Scientist: The surface this binder covers on TusC, a sulfurtransferase complex subunit from Thalassotalea, consists of a helix, nearby strands and a few loop residues. The minibinder has 71 residues.

The target sequence is MMEKSIAIINSHAPLNSTHAKESLDLALILGSYEQATSLFFIGDGVWQLIPQAISQTGAKDFLKTLNALEFYDIEHIYVCKNSLLQRQLSEHFALDNVQVLSPDVLANKVAEFTTILKF

The starting binder is SRLRRRRLHAGFKSLIEQLLDAPTATERDIRAYILGLFEVKRAHEAGRLTDEQTEAEYYKFKRRLEEIQAR

The predicted pose of the binder on its target:
């Protein structure tokens, strides 16, 4: 239970700030050094996974970095269901293997991690 | 050299693992440290840093970790 695990919490939309890019860079470097890393998308962070929102920003570097995640052993990708509903967003994402969780289940998942990094 | 690069990879991995285990490391420390490593890795891959220069960066990060651990 005390094995190292990292949760990265994404709460900002792409390109409104550097938060989303920094979070994604962090995930890639941790993955490249074989650290057990899972990603959580809540609030405005859910926009990071929406294909139209990514392409609308013209952010080829962000999309390229996002697609690079498939080459790293990212453990899990979780999205808050209520955050999607509040924004009238579907569960159609730019990444595969995304798990949509209720707020209570998501909070319990976050609590399982030894290191929690909020962006 | 291939061996040198493997030692550098293992070294950086060890620094990250020690940072994550350090009770004195704040969230801000962890973010800044690891994002700084990303910049070094990117510069090395782009040819802007030699293997020797990347090893010098490793020792700077090692000292930084020791400072964090000493708090």
């Amino acid at each position: 239970m005390m094995e190292k695990s990292i949760a990265i919490i994404n709460s900002h939309a792409p390109l409104n700030s550097t938060h989303a890019k920094e979070s994604l860079d962090l995930a890639l470097i941790l993955g490249s050094y074989e650290q057990a890393t899972s990603l959580f998308f809540i609030g405005d962070g859910v926009w990071q996974l929406i294909p139209q929102a990514i392409s609308q920003t013209g952010a080829k570097d962000f999309l390229k970095t996002l697609n690079a995640l498939e080459f790293y052993d990212i453990e899990h990708i979780y999205v808050c269901k209520n955050s999607l509903l509040q924004r009238q967003l579907s569960e159609h994402f730019a990444l595969d293997n995304v798990q949509v969780l209720s707020p209570d289940v998501l909070a319990n998942k976050v609590a399982e991690f030894t290191t929690i990094l909020k962006f | 050299s291939r061996l040198r690069r493997r030692r550098l990879h293992a070294g950086f991995k060890s620094l990250i693992e020690q940072l994550l285990d350090a009770p004195t490391a704040t969230e801000r420390d962890i973010r800044a440290y690891i994002l700084g490593l990303f910049e070094v890795k990117r510069a090395h891959e782009a040819g802007r840093l030699t293997d020797e220069q990347t090893e010098a960066e490793y020792y700077k990060f090692k000292r930084r970790l020791e400072e964090i651990q000493a708090r």

How do they meet?

Colleague: Binder helix 1 lies against target Y33, E34 and Q35 and reaches K4 and I6. Helix 2 covers the target helix around L26 and I29, plus strand residues L117 to F119. Every structure and effect here is computed by a prediction model, not measured. Each mutant is compared with the parent, the best design so far.

Scientist: How does predicted affinity change with H9L, in binder helix 1?

Colleague: It falls sharply. H9 rests against target Y33, whereas the leucine mutant cannot be placed reliably on the target. The flat, polar histidine ring may matter, but there are no new contacts to judge from.

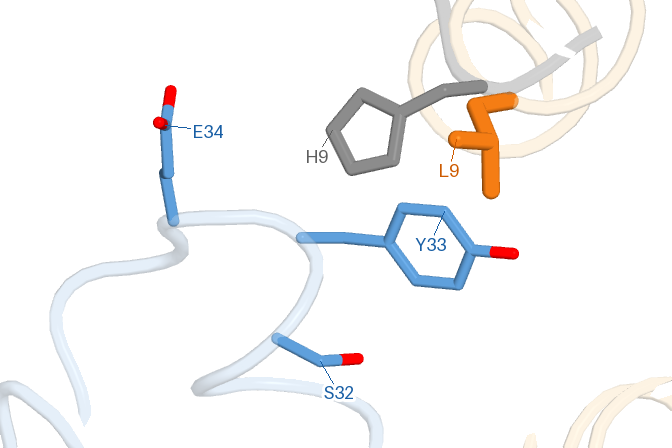
H9L beside target S32, Y33 and E34, with the old side chain gray, the new one orange and target residues blue. Only one of the repeated predictions is pictured each time, with dashes for its possible hydrogen bonds; the text goes by what most predictions agree on, which may be fewer bonds.

Scientist: Does F38Y, in helix 2, favour binding or disfavour it?

Colleague: Neither, according to the prediction. Both rings lie against target D25 and I29, so the added hydroxyl seems tolerated without contributing. The parent keeps F38.

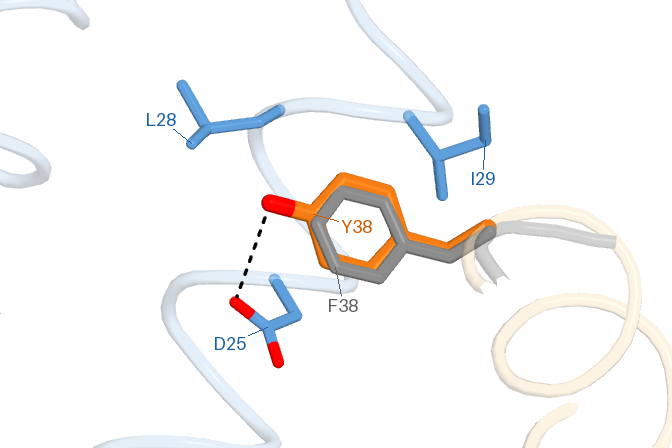
F38Y with target D25, L28 and I29.

Scientist: Is E17T, in helix 1, worth synthesizing for tighter binding?

Colleague: No, it is predicted to bind far worse. E17 hydrogen-bonds to target Q35, while threonine only grazes Q35 and K4. The shorter, uncharged side chain may suit this polar patch poorly, and its branching near the backbone is less comfortable in a helix.

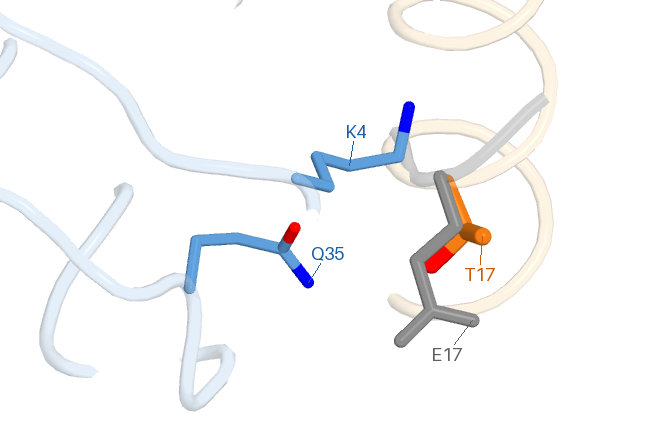
E17T with target K4 and Q35.

Scientist: Is L20S, further along helix 1, favourable or unfavourable?

Colleague: Unfavourable for predicted binding. L20 nestles against target I6 and Q35, but serine hardly reaches I6 and T115. A small polar group probably leaves the hydrophobic I6 poorly covered.

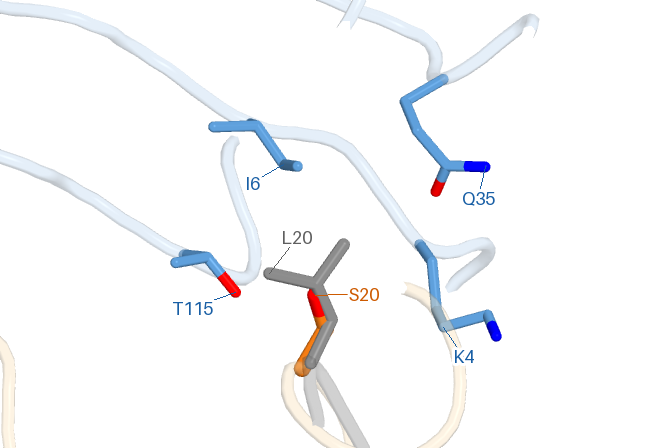
L20S with target K4, I6, Q35 and T115.

Scientist: Would K13M, in helix 1, be a gain or a loss?

Colleague: A large predicted loss. K13 lies along target Y33 and forms a salt bridge with E34. Methionine touches both but has no charge to offer, and binder E17 also loses its hydrogen bond to target Q35. Packing alone apparently cannot replace those polar links.

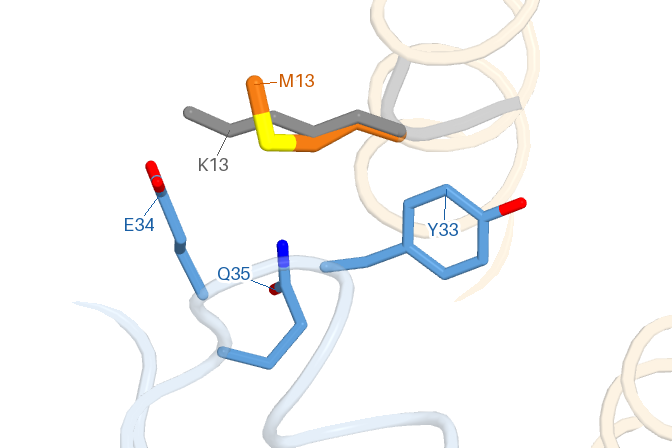
K13M with target Y33, E34 and Q35.

Scientist: Is binding enhanced by E17F?

Colleague: No, predicted binding is greatly diminished. The parent's glutamate bonds to target Q35, but with phenylalanine no dependable arrangement of the complex emerges. Both a small and a bulky replacement fare badly, which suggests that glutamate's charge or flexible polar reach matters.

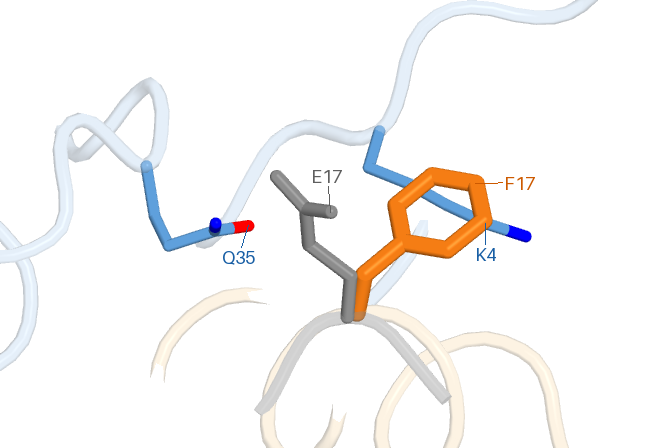
E17F with target K4 and Q35.

Scientist: What happens to predicted affinity with E27Y, in helix 2?

Colleague: It falls. E27 contacts target L117 and hydrogen-bonds to the backbone of K118, and tyrosine keeps only the L117 contact. Elsewhere, binder H9 gains a hydrogen bond to target E34, and binder L20 leaves target Q35. The missing backbone bond is a plausible cause, since a carboxylate is a good partner for a strand's amide.

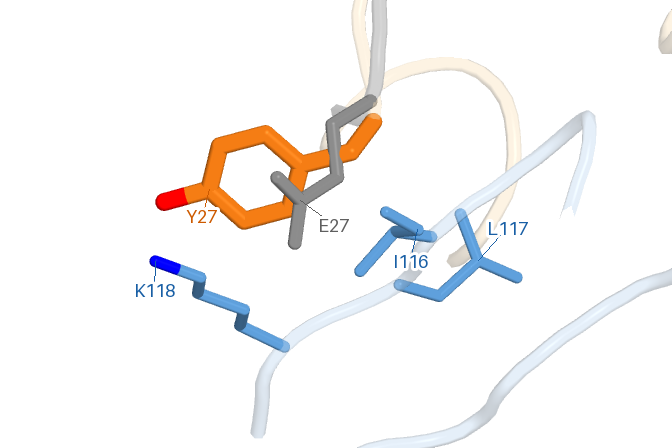
E27Y with target I116, L117 and K118.

Scientist: Does L20Y favour binding or disfavour it?

Colleague: Disfavours it, as modelled. Tyrosine keeps the contact with target I6 and trades Q35 for T115, while binder K13 loses its salt bridge to target E34. The larger ring may nudge helix 1 aside. Taken with serine, this suggests a preference for a medium-sized hydrophobic side chain.

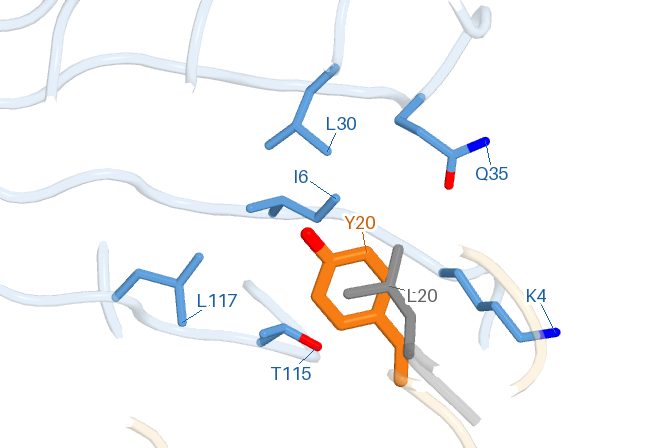
L20Y with target I6, Q35, T115 and their neighbours.

Scientist: Is D21E, in helix 1, worth making for tighter binding?

Colleague: Probably not, as predicted binding looks unchanged. D21 forms a salt bridge with target K4, whereas glutamate simply touches it. Binder L20 and I34 also lose contact with target Q35 and I29, respectively, at no evident cost.

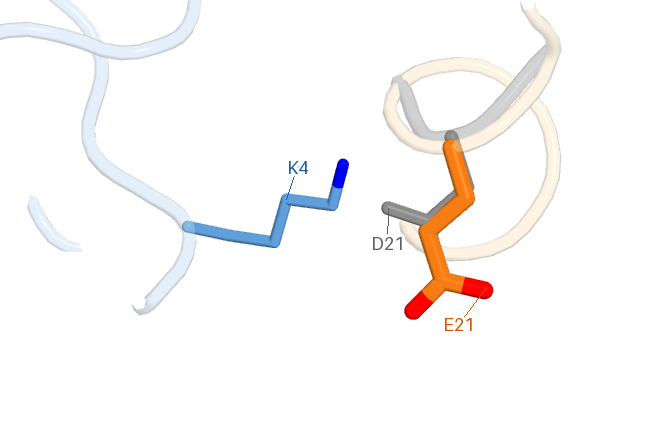
D21E with target K4.

Scientist: And is D21S favourable or unfavourable?

Colleague: Neither, it looks neutral in the prediction. Serine replaces the salt bridge to target K4 with a hydrogen bond. That charge pair therefore seems dispensable, and the starting design remains the parent.

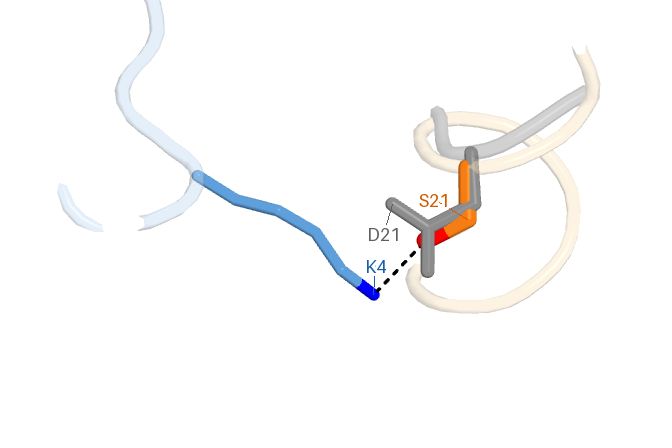
D21S with target K4.

Scientist: Would F12Q, in helix 1, be a gain or a loss?

Colleague: A loss in predicted binding, and a large one. F12 presses against target Y33, and with glutamine the model finds no trustworthy placement for the binder. A polar amide is probably a poor substitute for hydrophobic cover over that ring.

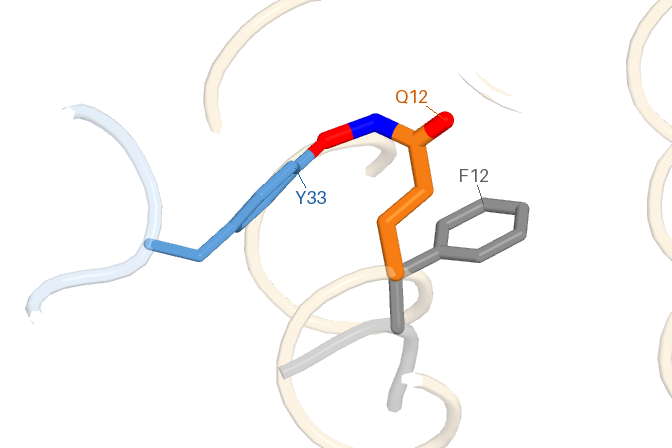
F12Q with target Y33.

Scientist: Is binding enhanced by I34L, in helix 2?

Colleague: Yes, predicted binding is greatly enhanced, and this mutant becomes the parent. Isoleucine touches target L26, I29 and L30, while leucine keeps only L26 and L30. Its neighbours gain contacts, however: binder L37 with target I29, F38 with target L28, and K41 with target S32. Leucine branches further from the backbone and suits helices better, so it may let helix 2 settle more closely along the target helix. Binder E17 loses its hydrogen bond to target Q35, so that bond alone cannot explain the earlier losses at position 17.

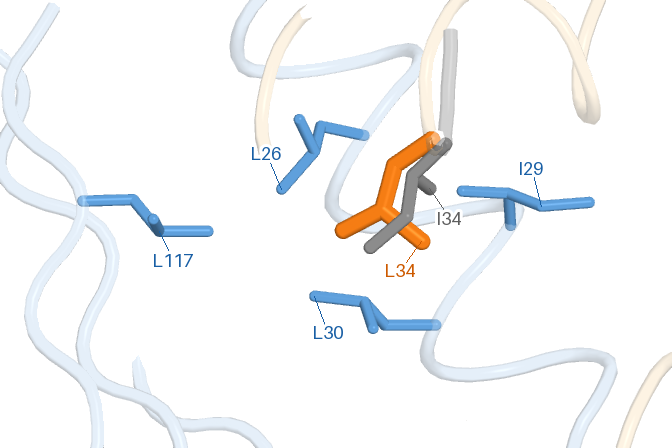
I34L with target L26, I29, L30 and L117.

Scientist: How does predicted affinity respond to F38Y on this new parent?

Colleague: It holds steady. Either ring lies against target D25, L28 and I29. The hydroxyl again adds no hydrogen bond to the target, and F38 stays.

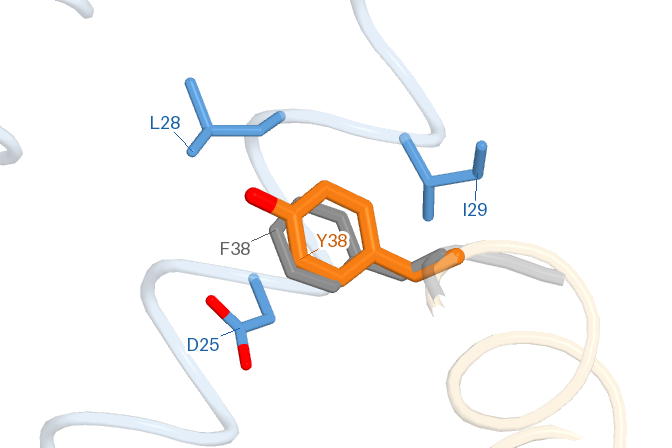
F38Y with target D25, L28 and I29.

Scientist: Does I16A, in helix 1, favour binding or disfavour it?

Colleague: Neither, it seems from the model. I16 touches target Y33 and Q35, and alanine reaches only Y33. Binder E17 regains its bond to target Q35, while binder L37 loses target I29. These shifts may offset one another, and the parent keeps I16.

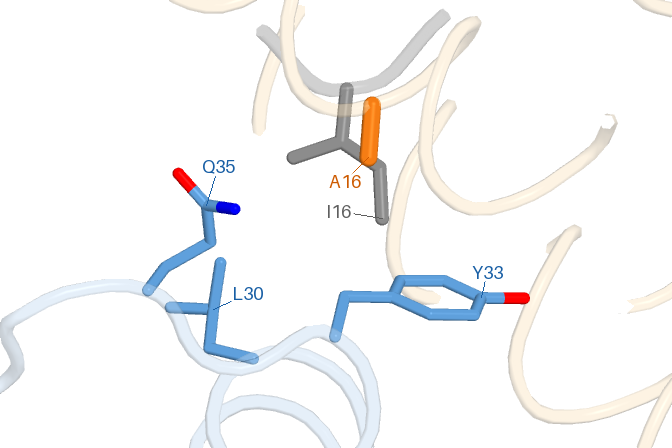
I16A with target L30, Y33 and Q35.

Scientist: Is R31K, in helix 2, worth synthesizing for tighter binding?

Colleague: Yes, likely worth it: predicted binding improves, and the mutation joins I34L in the parent. Beforehand, R31 forms a salt bridge with target E22 and leans on F119. Lysine gives up that bridge, keeps F119 and hydrogen-bonds to the backbone of target K118. Binder E27 also gains a salt bridge with K118. The slimmer side chain may help both binder residues fasten onto the target strand.

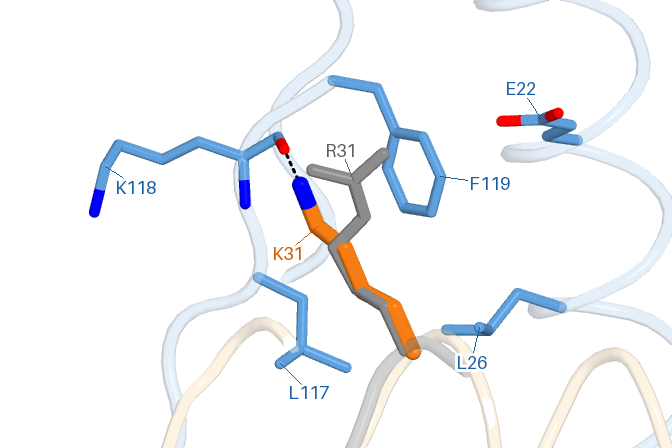
R31K with target E22, L26, L117, K118 and F119.

Scientist: Is F12M favourable or unfavourable?

Colleague: Neither, the computed effect is neutral. Methionine rests on target Y33 as phenylalanine does. Set beside glutamine, it suggests that position 12 needs hydrophobic character more than an aromatic ring. F12 stays.

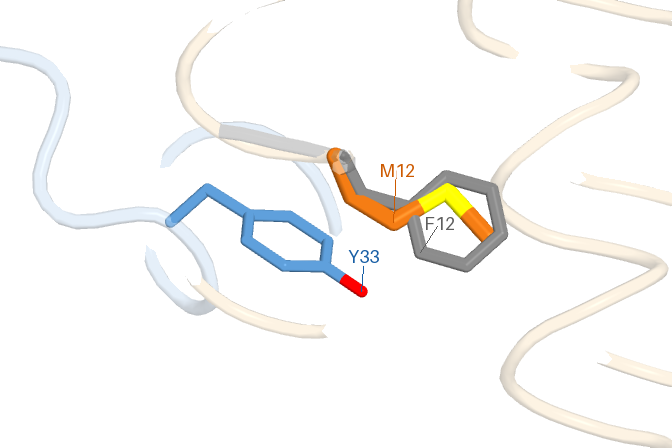
F12M with target Y33.

Scientist: Would L37I, in helix 2, be a gain or a loss?

Colleague: Neither one, by prediction. Both side chains contact target I29. Binder K31 picks up target L26, while binder H9 loses a hydrogen bond to target E34 and binder K41 parts from target S32. Branching seems to matter less here than at position 34, and the parent keeps L37.

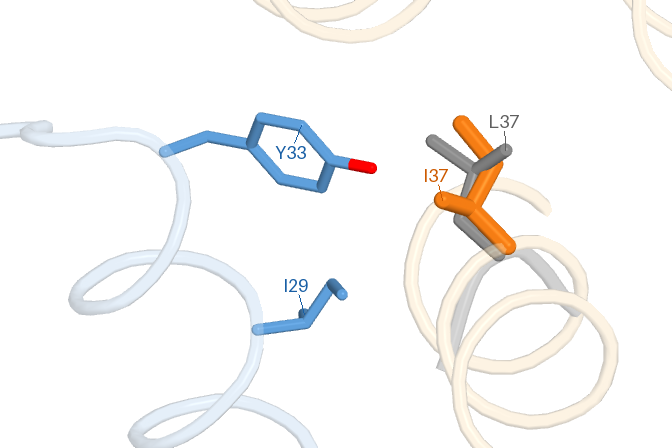
L37I with target I29 and Y33.

Scientist: Which design comes out best overall?

Colleague: The one carrying I34L+R31K, which is predicted to bind far better than the start and has a confidently modelled interface.

Its sequence is SRLRRRRLHAGFKSLIEQLLDAPTATERDIKAYLLGLFEVKRAHEAGRLTDEQTEAEYYKFKRRLEEIQAR

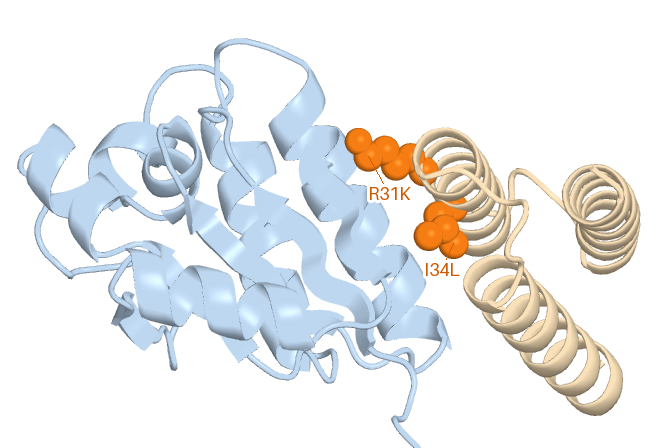
The whole final complex, with the target pale blue, the binder pale orange and the side chains changed by I34L+R31K as orange spheres.

Scientist: So what does this target want from a binder?

Colleague: On binder helix 2, the predictions favour leucine at 34 against target L26 and L30, with an aliphatic residue at 37 and an aromatic one at 38 covering target I29. They also favour E27 and K31, both bonded to the backbone of target K118.

On helix 1, they favour H9 and a hydrophobic residue at 12 around target Y33, K13 paired with target E34, glutamate at 17 near target K4 and Q35, and leucine at 20 over target I6. Position 16 tolerates alanine, and 21 accepts glutamate or serine.

They argue against leucine at 9, glutamine at 12, removing the charge at 13, 17 or 27, and making position 20 either small and polar or large and aromatic.